Mutations in a Minibinder against a Schistosomatidae AD Domain-Containing Protein

The binder covered a run of β-strands, the adjoining loops and one face of a helix on its target, an AD domain-containing protein from Schistosomatidae. This surface had a hydrophobic centre bordered by charged and polar side chains. All structures and binding outcomes described here were computed, and none was measured in an assay.

Target sequence: MTVDNLPEPGSTITAYCSDTFIQGDVLCVDANKKLIILQKASSIGRPDTCDLLILRADYLRDLKSIKEGSPPACPELNIEKITERIRVNERIQKEKLKFYSHDVPVDARELAEHLEMFFSVVWDKPNIIVMEHTVISPPYKEKNVSCSSDTQQAKSQTEYVQKVVSRFYQERLAENRSAN

Starting binder sequence: GKKAFPSLTFDEDEDDFIDDIYDVVDDFNDSIDDDDDDDFNGQINLEAADKNAPEVAQIIMFLLKR

Predicted starting complex, target first:
């Protein structure tokens, strides 16, 4: 079986995907993109859950339909909501990429990469904005961390961010001593 | 970068639900764009609640088709 004969939604199929045997129920297929989405039993055995496999049909060998069934329900999607979330996520990705512009100081980018492990981080030149209310200004040291909001919650969060910034530089100083 | 497959088994805000699926699709698209990636085995696996599986599949397909 080759990529030209994709299975129907609702069928149960078997195949080898890069030498790994797979079996599952077809939820949907796109012949133009050569995509198949399968549902199969949870691999870890968690109740009321399943595994979904997103497959590139080009990687399948010996695809066989072993059972036919009714096509699964085709839920009506809220396209407007989905499109809104896509736009938001694309904006977030674009904001992250701003840290990699040639005019961003290396110190800012390195600190932001560290902070992203813990917080929401945005570049608002020349500042790093952390969790909306914490501002880190040049030269991006612990003493350059300030709060843009008067609320006590934001001030407490800013103090926590300041501790993380301080620890970041302490760790880098210790690494430099070891390398010397 | 290394990307993790999120679990879609929690009752989440609809915005978070869609955002999680977007991340899965973004990871999958990264694997498609690198045709020389010998580590890609032709599939991505994720976990979902049984009740959500048809909707998740449709959202994934909508995102991949655009």
């Amino acid at each position: 079986m080759t990529v030209d004969n994709l299975p129907e939604p609702g069928s149960t199929i078997t195949a080898y995907c890069s030498d790994t045997f797979i079996q599952g129920d077809v939820l949907c297929v796109d012949a133009n993109k050569k995509l198949i989405i399968l549902q199969k039993a949870s691999s870890i055995g968690r109740p009321d859950t399943c595994d979904l496999l997103i497959l590139r049909a080009d990687y399948l060998r010996d695809l066989k339909s072993i059972k036919e069934g009714s096509p699964p329900a085709c839920p009506e999607l809220n396209i407007e909501k989905i499109t809104e979330r896509i736009r938001v996520n694309e904006r977030i990705q674009k904001e992250k990429l701003k840290f990699y512009s040639h005019d961003v100081p290396v110190d800012a980018r390195e600190l932001a990469e560290h902070l992203e492990m813990f917080f929401s981080v945005v570049w608002d030149k020349p500042n790093i904005i952390v969790m909306e209310h914490t501002v880190i200004s040049p030269p991006y040291k612990e003493k350059n961390v300030s709060c843009s909001s008067d609320t006590q919650q934001a001030k407490s969060q800013t103090e926590y961010v300041q501790k993380v910034v301080s620890r970041f530089y302490q760790e880098r100083l210790a690494e430099n001593r070891s390398a010397n | 970068g290394k990307k993790a497959f999120p679990s879609l088994t929690f009752d989440e805000d609809e915005d978070d639900f869609i955002d999680d699926i977007y991340d899965v699709v973004d990871d999958f698209n990264d694997s498609i764009d690198d045709d020389d990636d010998d580590d890609f085995n032709g599939q991505i696996n994720l976990e979902a609640a049984d009740k959500n599986a048809p909707e998740v599949a449709q959202i994934i397909m909508f995102l991949l088709k655009r």

The 66-residue binder paired its strand with target C50, L52 and I54 through backbone hydrogen bonds. Its first helix ran along target K81 to Q93, while its second covered target L35, I37, L77 and I82. Each design was compared with the reference, the best design so far, which was initially the starting binder.

1. D15N+M61R was predicted to diminish binding greatly and was discarded. Binder D15 had formed salt bridges with target K81 and R85, and binder M61 had rested against target C28, V29, D30, L35 and I37. The mutant could not be placed reliably on the target. Losing the acidic charge or forcing arginine into a largely nonpolar site could each have been responsible.

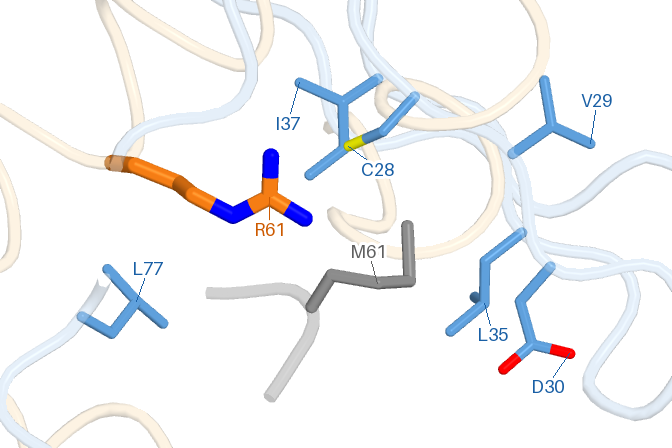
M61R, laid onto the earlier design's pose near target C28, V29, D30, L35 and I37, with the old side chain gray, the new one orange and target residues blue. Dashes in these pictures mark polar contacts in a single prediction; a bond that most other predictions lack is treated as absent in the text.

2. N45R+D50S left predicted binding about the same, so the reference stood. On the binder's strand, R45 still lay against target D51 and L53 but lacked asparagine's hydrogen bond to D51. Binder S50 removed a like-charge pairing with target D48, kept the backbone bond to it and added a hydrogen bond to the backbone of target T49. These gains and losses may have cancelled.

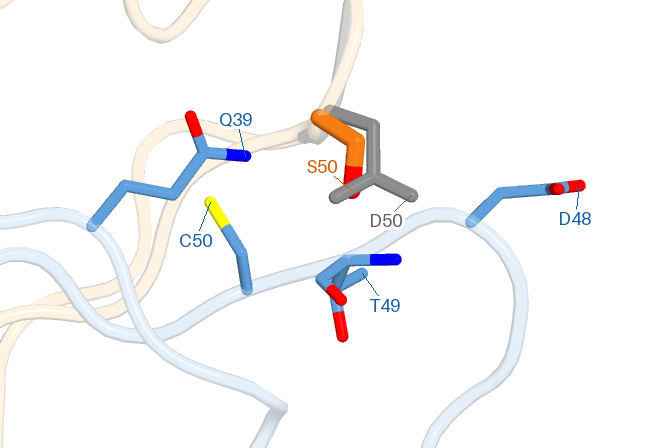
D50S beside target D48, T49 and C50.

3. A49P made no appreciable difference to predicted binding and was not kept. At this strand position, alanine and proline alike only grazed target D48, T49 and C50. Proline restricts the backbone and lacks an amide hydrogen, but the position apparently tolerated both features.

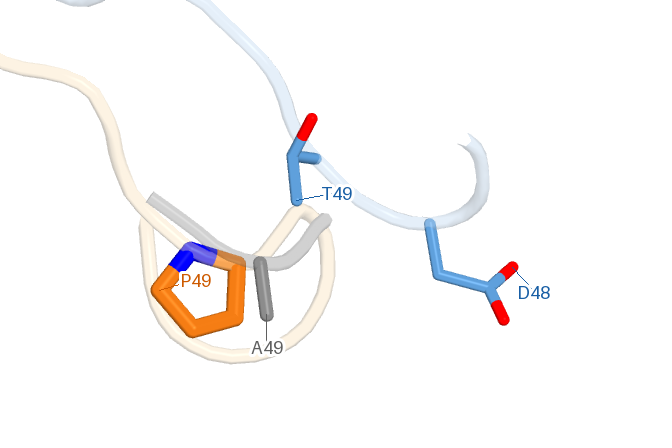
A49P near target D48 and T49.

4. With V56M, predicted binding was essentially unchanged, and valine stayed. In the binder's second helix, V56 had sat against target L52, whereas the longer methionine only brushed it. Extra length evidently brought no better fit.

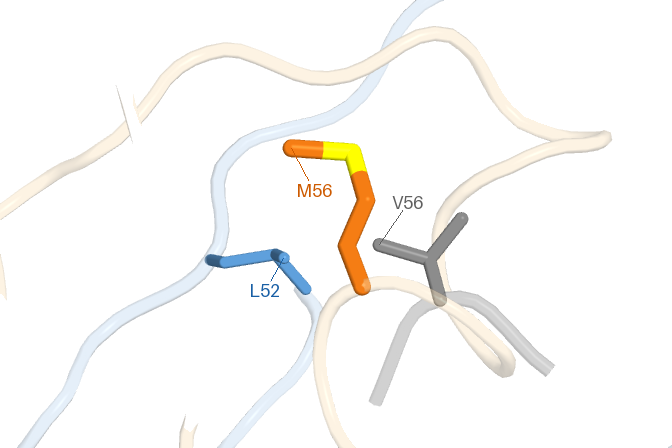
V56M next to target L52.

5. V24A+K65I was predicted to diminish binding and was dropped. Binder V24 had lightly touched target I54, and alanine made no lasting contact. Binder K65 had lain against target D30, while isoleucine touched both D30 and target K33. Placing a hydrophobic group between charged residues may have been unfavorable, although the shortening at position 24 could also have contributed.

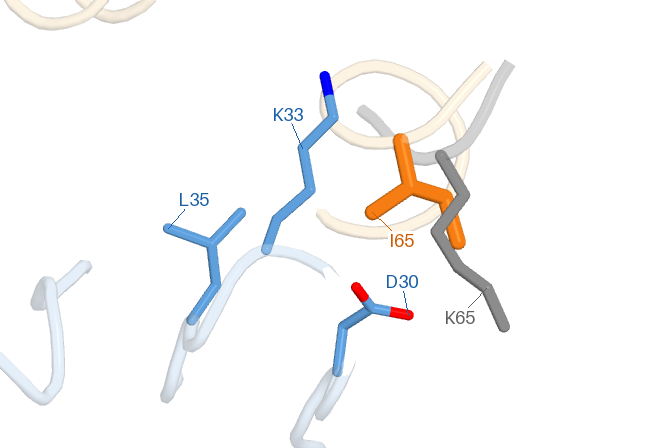
K65I with target D30, K33 and L35.

6. For G42T+I44A, predicted binding held roughly level, and neither mutation was retained. Both binder positions kept their backbone hydrogen bonds, 42 with target R56 and 44 with target I54. Threonine added contact with target Y59, and alanine sat against I54. Because strand pairing uses main-chain atoms, it could plausibly accommodate these small side chains.

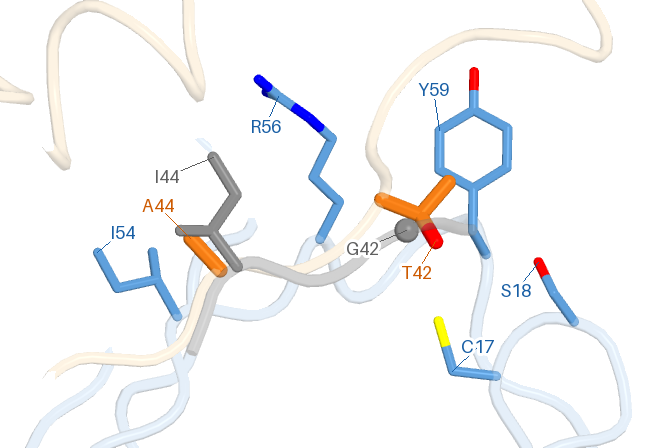
G42T+I44A near target I54, R56 and Y59, with the old binder laid onto the new pose.

7. D36G+L64I was predicted to boost binding and became the reference. Binder loop position 36 had no persistent target contact as either residue. In the second helix, L64 had touched target L35 and made a backbone hydrogen bond to target K33; isoleucine lost that bond but nestled against both residues. Elsewhere, binder V24 settled onto target I54 and the backbone of binder S31 bonded to target R56. A better fit at 64 or a more flexible loop might explain the gain, but the mutations were not tested separately.

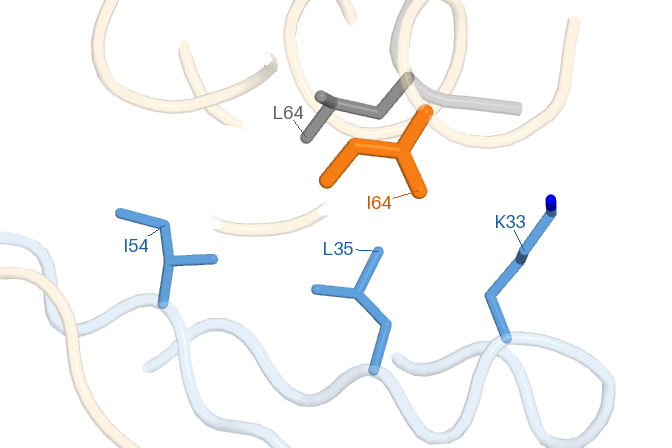
L64I with target K33, L35 and I54.

8. F28R+F40D was predicted to diminish binding, so both phenylalanines remained. Binder F28 had covered target L35, I54 and R56, and binder F40 had leaned on target R56 and Y59. Arginine found no stable partner, and aspartate only skimmed target S18. The charged replacements probably could not stand in for rings that covered nonpolar surface and the flank of an arginine.

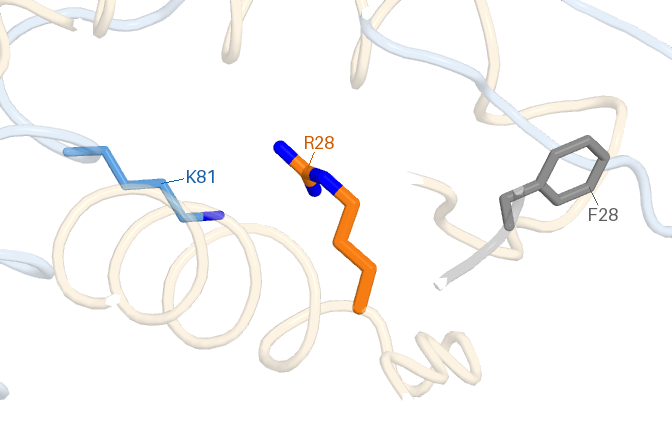
F28R and target K81, with the old binder laid onto the new pose.

9. Y22I+A57V had little effect on predicted binding and was set aside. Binder Y22 had contacted target I86 and N89 and hydrogen-bonded to the I86 backbone, all of which isoleucine gave up. Binder V57 kept alanine's contacts with target L27 and I37 and also reached target C28. Fuller packing there may have offset the lost tyrosine.

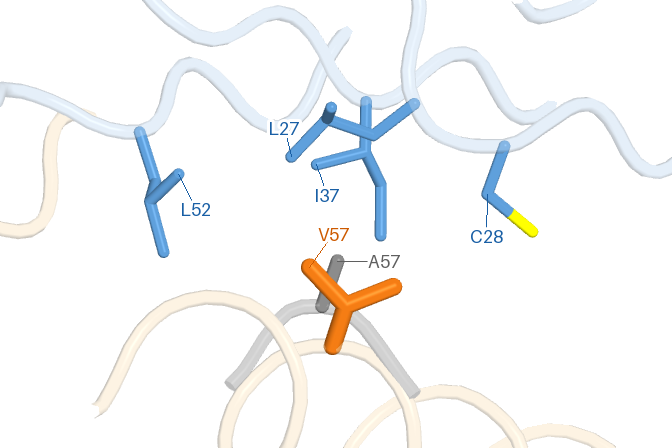
A57V among target L27, C28, I37 and L52.

10. A large drop in predicted binding followed V24Y+G42Y, which was rejected. Binder Y24 lost valine's contact with target I54. Binder Y42 touched target Y59 but lost the backbone pairing with target R56, while neighboring binder F40 came away from both residues. Since threonine at 42 had preserved that pairing, the bulkier ring may have displaced the loop, though its share of the loss was not isolated.

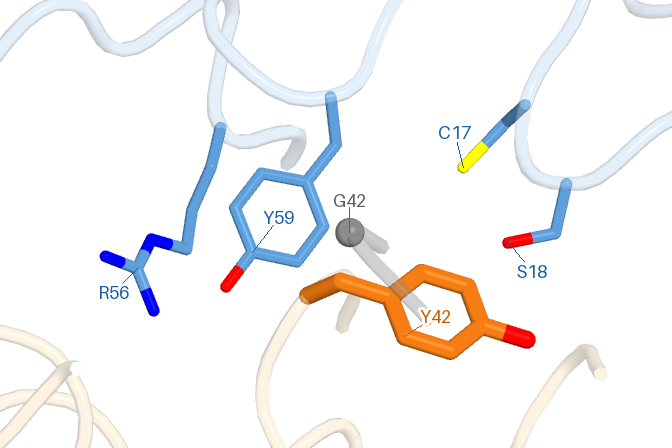
G42Y near target C17, S18, R56 and Y59.

11. Predicted binding stayed much the same with P6L, and the reference did not change. Binder P6, in a loop, had touched target M131 outside the main site, whereas leucine made no consistent contact. That peripheral interaction seemed dispensable.

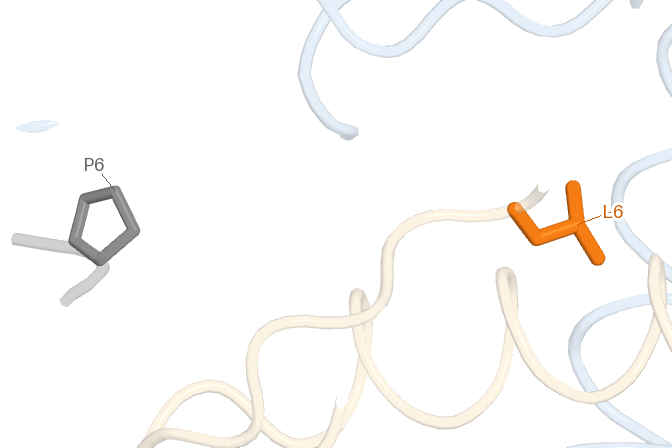
P6L, with the old binder laid onto the new pose and no target residue close enough to be drawn.

12. N45L+I64Q was predicted to diminish binding sharply and was not adopted. Binder L45 stayed against target D51 and L53 without the hydrogen bond to D51, while binder Q64 lost isoleucine's contacts with target K33 and L35. The design containing N45R had shed the same bond at no net cost, which made the polar glutamine at 64 the likelier cause.

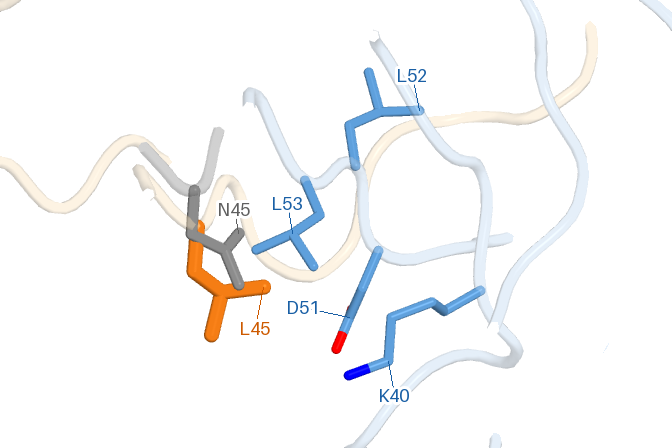
N45L with target K40, D51, L52 and L53.

13. F40W was predicted to diminish binding, and phenylalanine was retained. Both rings lay against target R56 and Y59, so the contacts offered no clear explanation. The larger indole may simply have fitted this binder loop less well.

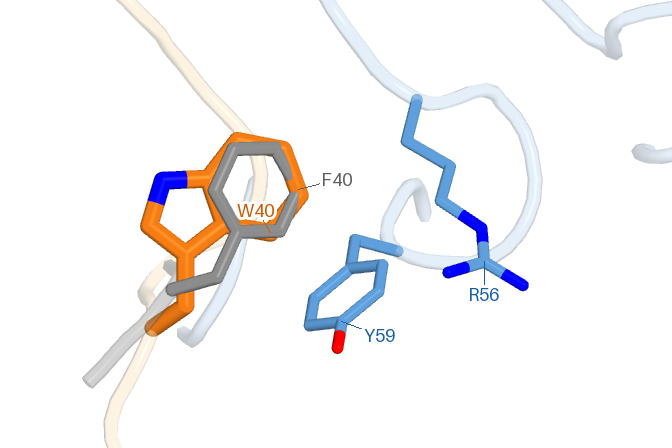
F40W beside target R56 and Y59.

14. D26Q was predicted to boost binding, and this design became the reference. In the previous reference, binder D26 had no sustained target contact; glutamine just reached target Q93. Binder Y22 regained a hydrogen bond to Q93, and binder I18 returned to target K81 and I82, although binder V24 and N45 lost contacts. Removing a charge from the acidic first helix, together with glutamine's good helix propensity, may have helped that helix seat itself.

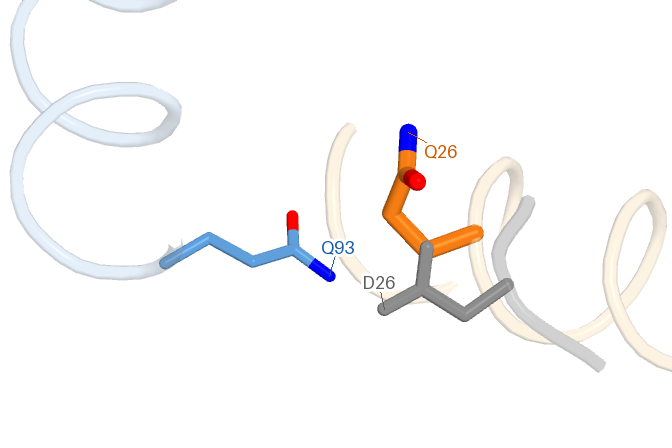
D26Q near target Q93.

15. I44R+F62Y was predicted to diminish binding greatly and was discarded. Binder R44 kept the backbone pairing with target I54 but lost the packing against it that isoleucine had provided here, as had alanine earlier. Binder Y62 retained phenylalanine's contacts with target I79 and I82 and added a hydrogen bond to target T83. That bond apparently did not repay the cost of bringing a charge and a hydroxyl to hydrophobic surfaces.

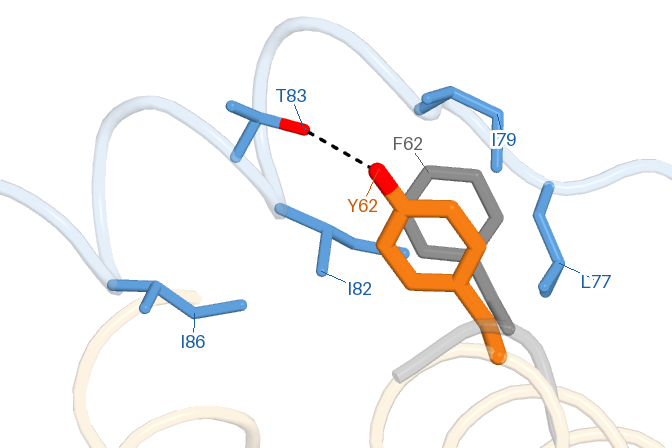
F62Y with target L77, I79, I82, T83 and I86.

The best design overall was design 14, carrying D26Q+D36G+L64I. It was predicted to bind far better than the starting binder, with a confidently modelled interface.

Final binder sequence: GKKAFPSLTFDEDEDDFIDDIYDVVQDFNDSIDDDGDDDFNGQINLEAADKNAPEVAQIIMFLIKR

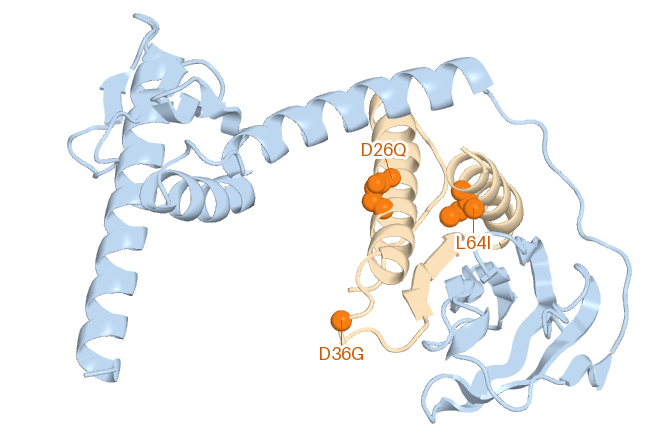
The final complex, with the target pale blue, the binder pale orange and the side chains that differ from the start as orange spheres.

The predictions favored a binder that paired its backbone at positions 42, 44, 46 and 48 with target R56, I54, L52 and C50, with a small residue at 42 and a nonpolar one at 44. Around this strand, they favored phenylalanine at binder 28 and 40, flanking target R56, and hydrophobic side chains at binder 61, 62 and 64, against target V29, I82 and L35 respectively. On the binder's first helix, aspartates at 15 and 19 complemented target R85, and glutamine was preferred to aspartate at 26. Most of these preferences were inferred from paired mutations. The changes to avoid, by the same predictions, were charged or polar groups at the hydrophobic contacts, bulkier rings at binder 40 or 42, and substitutions at binder 24 that lost touch with target I54.